The target was the ATP synthase delta subunit from a Bacillota bacterium.

Target sequence: MNSSMCEGFAKALFSLTKKEDLLNVNLALDEVKKQMDENKDFSLFLLSYEVSTLQKQKVLNNVFSLFNLPHFVSFLSVLASYHGFDTFEKVIDDFHSLSDLELGIKRGIVYTRFHLSKSDLEKIEAAFEMKEKKTIKLKNIIDFNVIGGLKVSLDGEVYDYTIANRLNKLRASLIQGGNSNED

Starting minibinder: MSKVRIYYARVKIAQEFGPEKQKEKVKKVMDEMDEEDKKDFKEIFGEDNLNFLLEVREEVLRQ

The two are predicted to dock like this:
């Protein structure tokens, strides 16, 4: 499916989903994708043009009605009828974006030279939650170019708390301040 | 959503797709369930369904 169709499917599911169910639908979508990735026969079954929509609907109902989510199996069934599982990841990403916006969640990356403990990561998330007044979810990625401190990329903004950046700012300040003393 | 609903969906997929490794996949799912998960599964899906899956796990362990 093209990008516009993927957005359409995501918006349709979002419009049918109560706010309190958004996180559960996120988990459910991720699990369907996980099963497609881990079970080649299941993936080929869903992607096949030779398997009727009715056969796909029976399997989807047998498996995913267990999630007890209103409209979820019907959504998957309609997606199957459009052969939309070939672009399922895009549909999932679009739904997650709509869900995050509704729930006030911002996602970002914290770059460090060394791995952050779960406790340290939670402290950084809490600090940004106070600043942004939104729920913050950060993933830690190791970046050997970060020397001392950390750098956070959040919603297109970069917060550079590295020692290198602080030393550069101090150097710039000393040049101005030293020039002022000399001037 | 209770995580046992996810576990049971994985069991259903294992039973429907890849029958030669079905029992090993079921065992893998059952190995991830702690005692609270087993209690939740029993409440949602019933003791007979839980006991069947536990027996599948034991069968694999005897091999």
């Amino acid at each position: 499916m093209n990008s516009s169709m993927c957005e359409g499917f995501a918006k349709a599911l979002f419009s049918l989903t109560k706010k309190e169910d958004l996180l559960n639908v996120n988990l459910a979508l991720d699990e369907v994708k996980k099963q497609m990735d881990e079970n080649k026969d299941f993936s080929l079954f869903l992607l096949s043009y030779e398997v009727s929509t009715l056969q796909k609907q029976k399997v989807l109902n047998n498996v995913f009605s267990l999630f007890n989510l209103p409209h979820f199996v019907s959504f998957l069934s309609v997606l199957a009828s459009y052969h939309g599982f070939d672009t399922f990841e895009k549909v999932i990403d679009d739904f997650h974006s709509l869900s995050d916006l509704e729930l006030g969640i911002k996602r970002g990356i914290v770059y460090t030279r060394f791995h952050l403990s779960k406790s340290d990561l939670e402290k950084i998330e809490a600090a940004f939650e106070m600043k942004e007044k939104k729920t913050i979810k950060l993933k830690n990625i190791i970046d050997f170019n970060v020397i001392g401190g950390l750098k956070v990329s959040l919603d297109g903004e970069v917060y550079d708390y590295t020692i290198a950046n602080r030393l550069n700012k101090l150097r710039a300040s000393l040049i101005q301040g030293g020039n002022s003393n000399e001037d | 959503m209770s995580k046992v609903r996810i576990y049971y969906a994985r069991v259903k997929i294992a039973q429907e797709f890849g029958p030669e490794k079905q029992k090993e996949k079921v065992k893998k799912v059952m190995d991830e369930m702690d005692e609270e998960d087993k209690k939740d599964f029993k409440e949602i899906f019933g003791e007979d369904n839980l006991n069947f899956l536990l027996e599948v796990r034991e069968e694999v362990l005897r091999q």

All structures and binding outcomes below came from computation, not from measurement.

## Candidate 1

Two binder mutations came first: arginine 5 to tyrosine and phenylalanine 17 to isoleucine. Arg5 had hydrogen-bonded to the backbone of target Leu66 and packed against Leu66, Phe67 and Asn68, while Phe17 touched target Asp41, Phe42, Phe45 and Val59.

Computed binding went down, and the starting design remained the template. Tyr5 lost the hydrogen bond and Asn68, and Ile17 fell short of Val59. Either change could have been responsible.

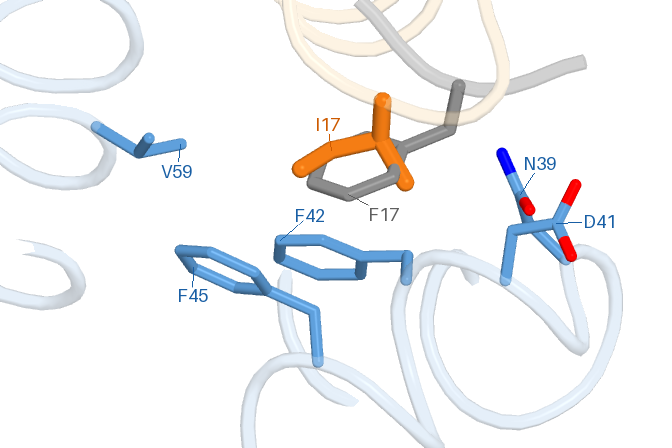
Phenylalanine 17 to isoleucine near target Asp41, Phe42, Phe45 and Val59, with the old side chain gray, the new one orange and target residues blue. Throughout, dashed lines are the polar contacts of just the one model drawn; the discussion ignores those that don't recur across predictions.

## Candidate 2

The binder's methionine 1 went to leucine and valine 56 to isoleucine. Met1 had rested on target Asn24, Ala28 and Phe67, with its backbone hydrogen-bonded to Asn24. Val56 had no lasting target contact.

This pair was superior by the score and became the template. Leu1 kept those contacts and added target Leu27, so its branched side chain may have suited this hydrophobic patch better. Ile56 stayed off the interface, though an indirect contribution was possible.

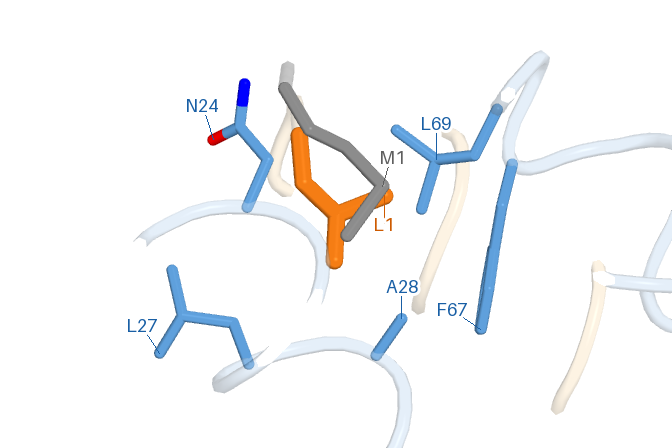
Methionine 1 to leucine among target Asn24, Leu27, Ala28 and Phe67.

## Candidate 3

Next came arginine 10 to glutamate and glutamate 16 to valine. Binder Arg10 had formed a salt bridge with target Glu31, close to the like-charged Lys34, and Glu16 only grazed target Val59.

Computed binding dropped sharply, and no reliable binding arrangement emerged. Replacing the salt bridge with two facing negative charges was a plausible cause, although Val16 was not tested separately.

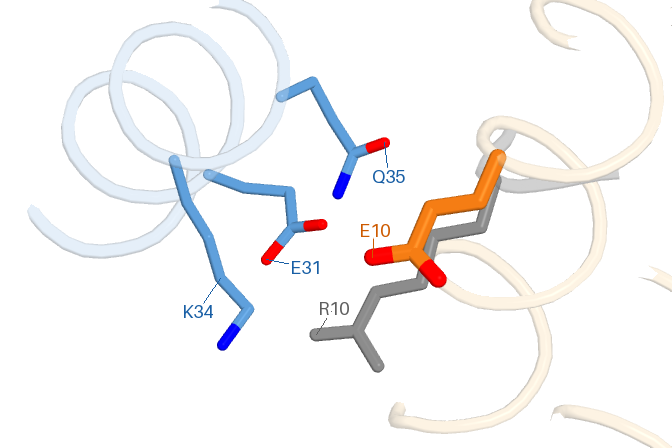
Arginine 10 to glutamate, overlaid on the template's pose near target Glu31, Lys34 and Gln35.

## Candidate 4

This candidate combined leucine 1 to tyrosine with phenylalanine 17 to arginine. Leu1 had covered target Asn24, Leu27, Ala28 and Phe67, and Phe17 lay against target Asp41, Phe42, Phe45 and Val59.

It was far inferior by the score, with no trustworthy pose. Tyrosine may have been too bulky for the first patch, or arginine too polar for the largely hydrophobic second.

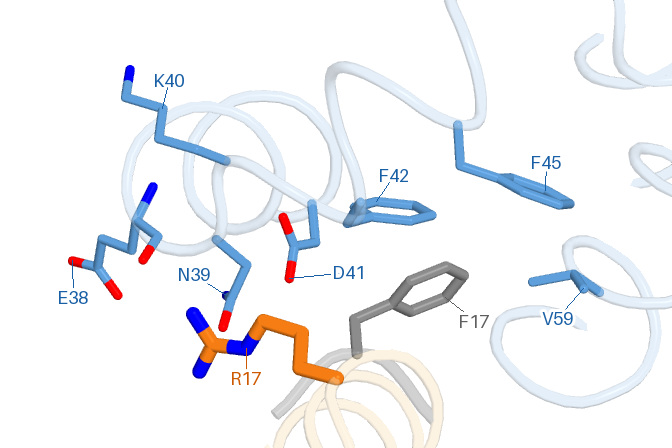
Phenylalanine 17 to arginine, overlaid on the template's pose near target Asp41, Phe42 and Phe45.

## Candidate 5

Here the only mutation was phenylalanine 17 to valine, at the binder position facing target Asp41, Phe42, Phe45 and Val59.

Computed binding went up, making this the template. Val17 kept all of those partners except Val59. Binder Lys25 gained a salt bridge with target Asp41, and binder Arg10 reached target Gln35. The smaller side chain may have let its neighbors settle differently while still covering the aromatic patch.

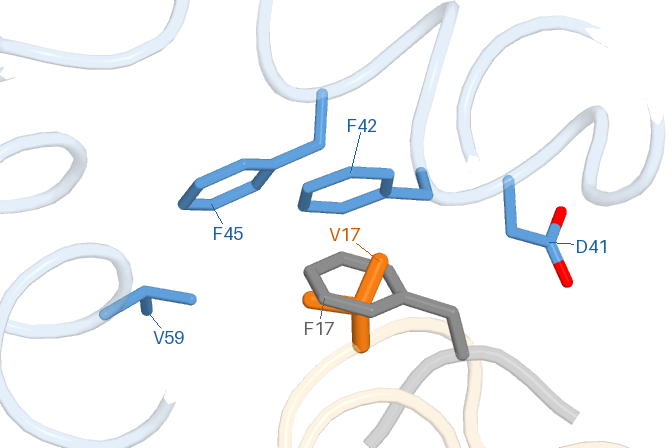
Phenylalanine 17 to valine beside target Asp41, Phe42, Phe45 and Val59.

## Candidate 6

Binder arginine 5 was changed to phenylalanine. It had packed against target Leu66 and Phe67 and donated a hydrogen bond to the Leu66 backbone.

The result was a large fall in computed binding. Phe5 still touched both residues, but the hydrogen bond vanished, the binder shifted, and its Lys12 came off target Leu66. Tyr5 had lost the same bond, which suggested that it helped hold the helix in place.

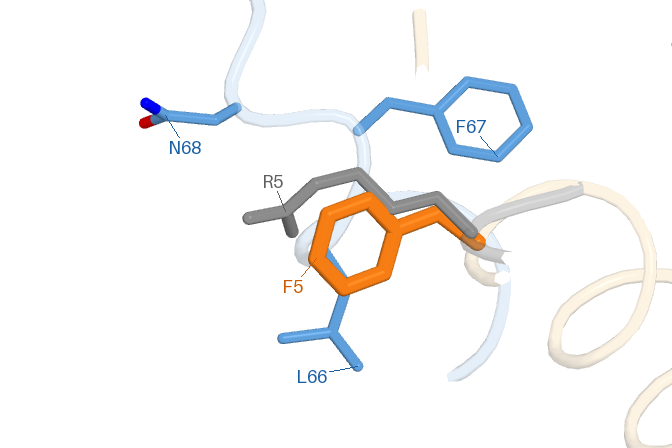
Arginine 5 to phenylalanine next to target Leu66, Phe67 and Asn68.

## Candidate 7

The mutations were alanine 9 to valine and glutamate 16 to leucine. Binder Ala9 had sat against target Phe67, while Glu16 brushed target Val59 and Asn62.

By the score, this was inferior to the template. Val9 added target Val63, Phe64 and Leu66, and Leu16 met Phe42, but binder Val17 lost target Asp41 and Phe42. The new hydrophobic contacts may have come at the expense of existing packing.

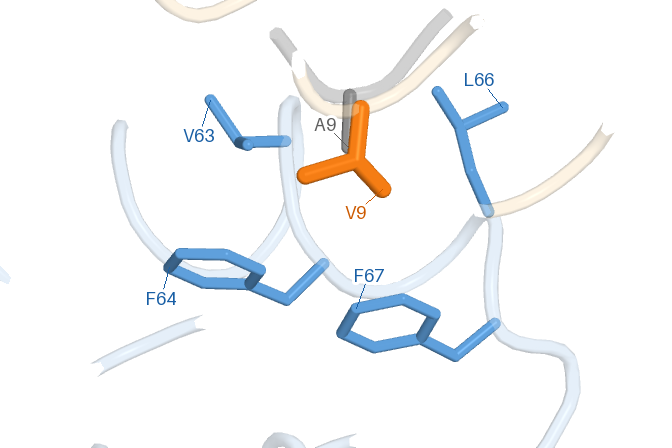
Alanine 9 to valine against target Val63, Phe64, Leu66 and Phe67.

## Candidate 8

Glutamate 16 to leucine was now paired with isoleucine 44 to valine. Binder Glu16 had only skimmed target Val59 and Asn62, and Ile44 made no consistent target contact.

Computed binding went down steeply. Leu16 packed against target Phe42 and Val59, while binder Val17 lost target Phe42 and Phe45 and the Lys25 salt bridge broke. In both candidates carrying it, Leu16 seemed to displace Val17 from Phe42, though Val44 might also have loosened the binder's fold.

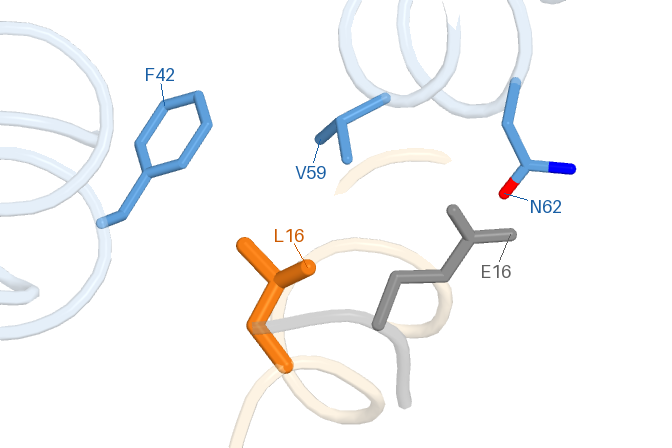
Glutamate 16 to leucine near target Phe42, Val59 and Asn62.

## Candidate 9

Binder glutamate 16, in marginal contact with target Val59 and Asn62, went to serine.

Computed binding held about level, and the template was kept. Ser16 touched Val59 and hydrogen-bonded to Asn62. This position apparently tolerated a small polar residue without needing the negative charge.

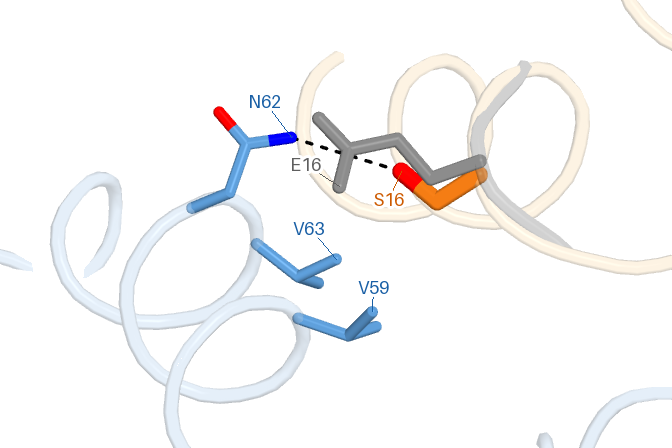
Glutamate 16 to serine beside target Val59, Asn62 and Val63.

## Candidate 10

Alanine 9 to valine returned, alongside leucine 61 to lysine. Binder Ala9 had touched target Phe67, and Leu61 had no stable partner on the target.

The score placed this far below the template. Val9 again contacted target Val63, Phe64, Leu66 and Phe67, and binder Arg10 again lost target Gln35. Valine may have wedged the helices apart, or Lys61, which stayed off the interface, may have disturbed the binder itself.

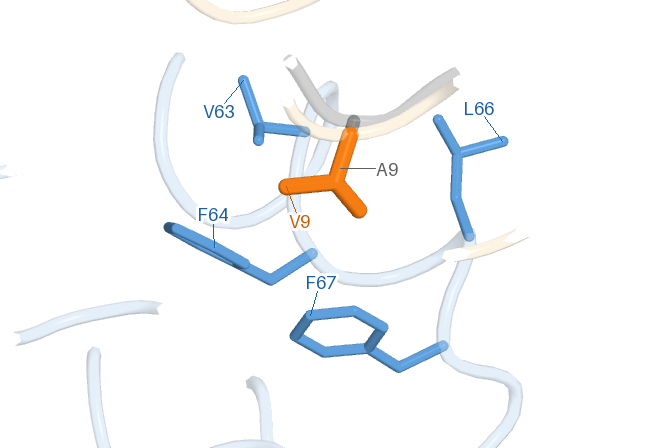
Alanine 9 to valine facing target Val63, Phe64, Leu66 and Phe67.

## Candidate 11

This one changed arginine 10 to tyrosine and valine 17 to tryptophan. Binder Arg10 had paired with target Glu31 and touched Gln35, while Val17 covered target Asp41, Phe42 and Phe45.

Computed binding plunged, leaving the binder's placement uncertain. Tyrosine could not supply the salt bridge, and tryptophan may have overfilled a site that accepted valine and phenylalanine.

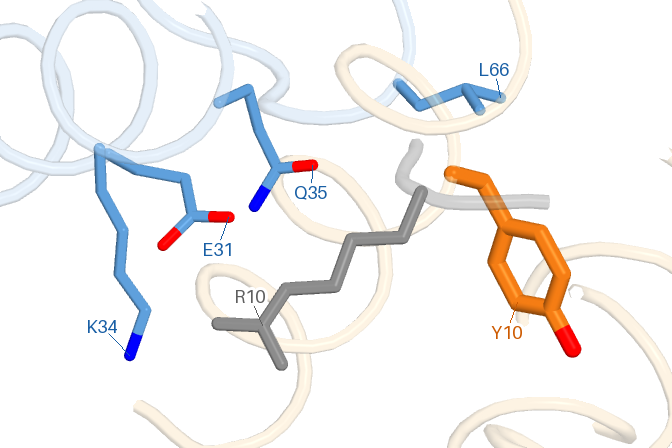
Arginine 10 to tyrosine, overlaid on the template's pose near target Glu31, Lys34 and Gln35.

## Candidate 12

The single mutation was lysine 12 to glutamate. Binder Lys12 had lain across target Val63 and Leu66.

It proved far inferior by the score and gave no dependable pose. Lysine's long carbon chain can cover hydrophobic residues while keeping its charge in water. The shorter glutamate probably brought a negative charge too close to that surface.

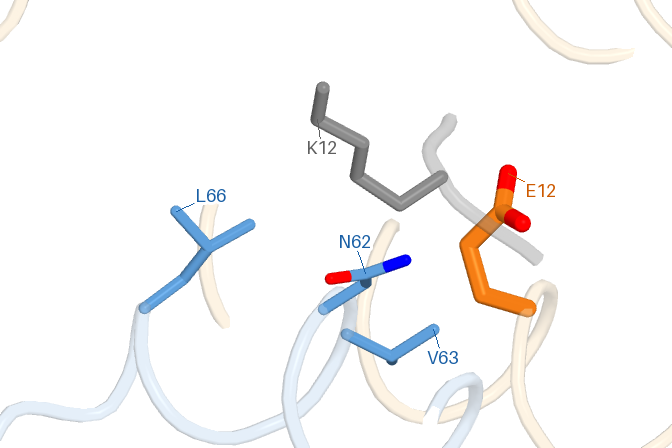
Lysine 12 to glutamate, overlaid on the template's pose near target Asn62, Val63 and Leu66.

## Candidate 13

Valine 17 to phenylalanine was combined with lysine 25 to methionine. Binder Val17 had contacted target Asp41, Phe42 and Phe45, and Lys25 formed a salt bridge with Asp41.

Computed binding rose, and this became the template. Phe17 kept the same partners, whereas Met25 made no persistent target contact, so that salt bridge was dispensable. The sequence differed from candidate 2 only by Met25, which therefore appeared helpful alongside Phe17. The contacts did not explain why.

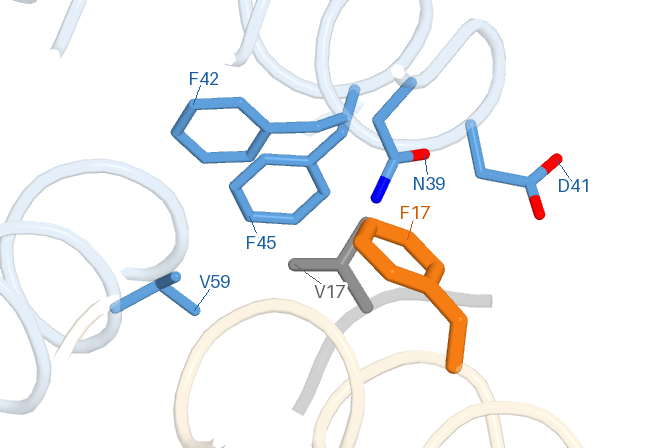
Valine 17 to phenylalanine against target Asp41, Phe42 and Phe45.

## Candidate 14

The binder's isoleucine 6 went to lysine and alanine 9 to tyrosine. They had touched target Glu31 and Phe67, respectively.

Computed binding fell a long way. Lys6 ended up beside the like-charged target Lys34, and Tyr9 spread across target Glu31, Gln35, Val63, Phe64 and Phe67. Despite new salt bridges elsewhere, binder Leu1 lost target Asn24 and Ala28. Repulsion, or the ring levering the helix away, could have accounted for it.

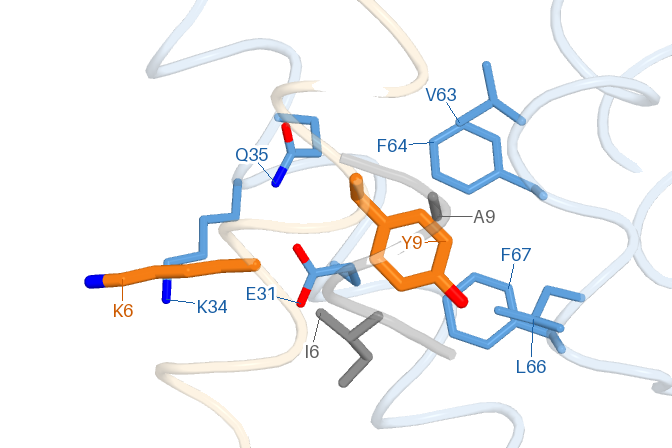
Alanine 9 to tyrosine and isoleucine 6 to lysine near target Glu31, Lys34, Val63 and Phe67.

## Candidate 15

Leucine 1 to tyrosine was tried with alanine 9 to tryptophan. Both binder residues had touched target Phe67, and Leu1 also met Asn24, Leu27 and Ala28.

This was much inferior by the score, and no convincing pose was found. Crowding around Phe67 was a likely cause. Every enlargement at position 9 had accompanied a decline, though always with a second mutation.

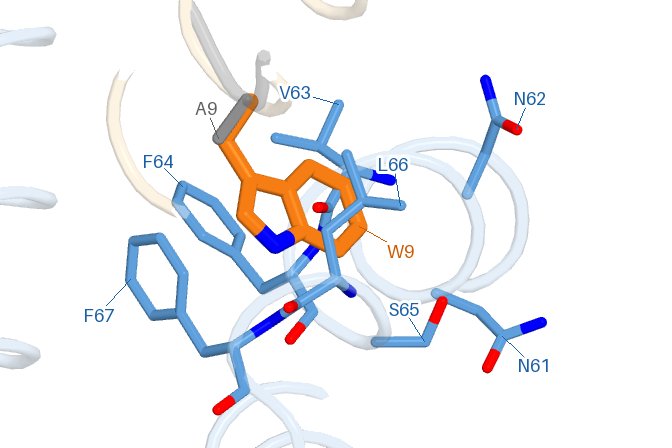
Alanine 9 to tryptophan, overlaid on the template's pose near target Val63, Phe64, Leu66 and Phe67.

## Candidate 16

Binder isoleucine 13, which had nestled among target Gln35, Phe42 and Val63, was changed to arginine.

Computed binding went down heavily, and the binder could not be placed with confidence. A long, charged side chain probably fitted poorly in this mostly hydrophobic central site.

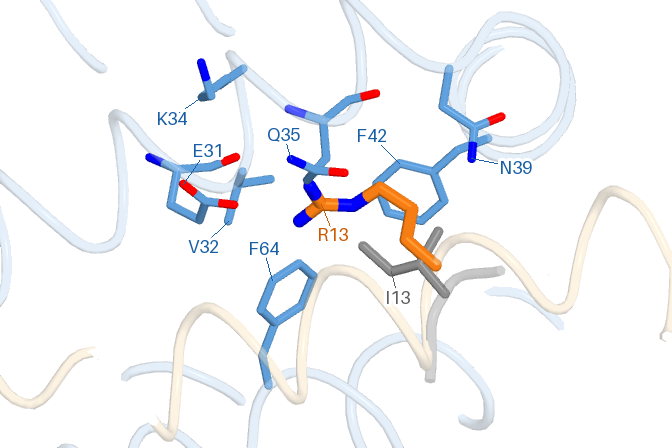
Isoleucine 13 to arginine, overlaid on the template's pose near target Gln35, Phe42 and Phe64.

## Candidate 17

Lysine 12 to arginine altered the binder residue lying over target Val63 and Leu66.

Computed binding was essentially unchanged, so the template stayed. Arg12 kept both contacts and added a hydrogen bond to the backbone of target Asn62. Unlike glutamate, it preserved the length and positive charge that seemed to suit this position.

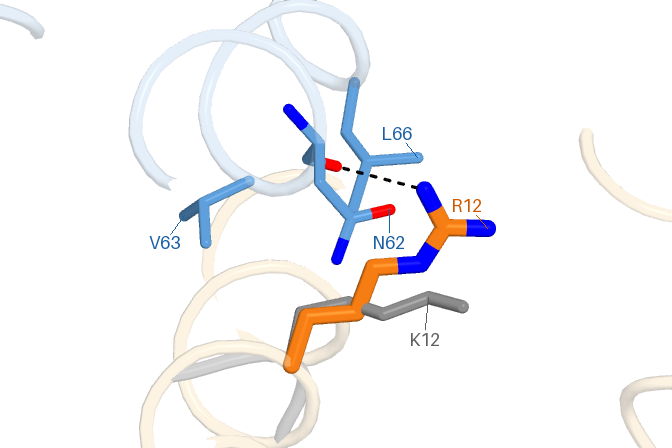
Lysine 12 to arginine beside target Asn62, Val63 and Leu66.

## What the predictions favored

Candidate 13 was the best overall, with a confidently modelled interface and computed binding far above the start. It carried methionine 1 to leucine, lysine 25 to methionine and valine 56 to isoleucine.

Final minibinder: LSKVRIYYARVKIAQEFGPEKQKEMVKKVMDEMDEEDKKDFKEIFGEDNLNFLLEIREEVLRQ

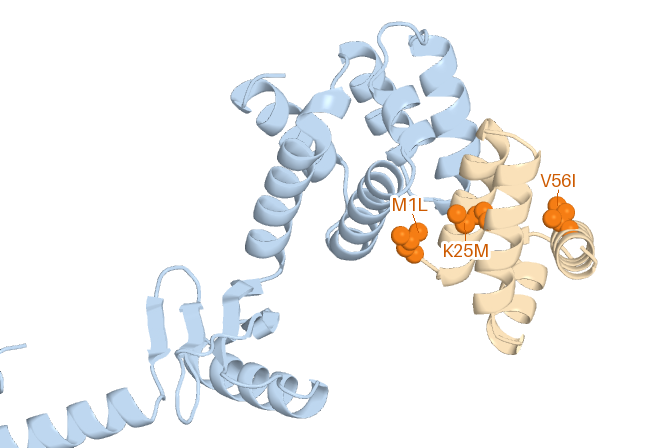
The final complex, with the target pale blue, the binder pale orange and side chains differing from the start as orange spheres.

The binder's N-terminus and first helix carried nearly all of the interface. The predictions favored hydrophobic residues of fitting size: Leu1 against target Leu27, Ala28 and Phe67, a small Ala9 against Phe67, and Ile13 between Phe42 and Val63. Position 17 took phenylalanine or valine against target Phe42 and Phe45, with phenylalanine doing best when Met25 was present.

Around these, the predictions favored long, positive side chains: Arg5 bonding to the backbone of target Leu66, Arg10 pairing with Glu31, and lysine or arginine at 12 covering Val63 and Leu66. Glutamate and serine served about equally at 16.

The clearest mutations to avoid were phenylalanine at 5, glutamate at 12 and arginine at 13. Evidence from paired mutations also argued against tyrosine at 1, lysine at 6, anything larger than alanine at 9, replacing Arg10, leucine at 16, and arginine or tryptophan at 17. Extra contacts brought no predicted gain when they displaced existing ones.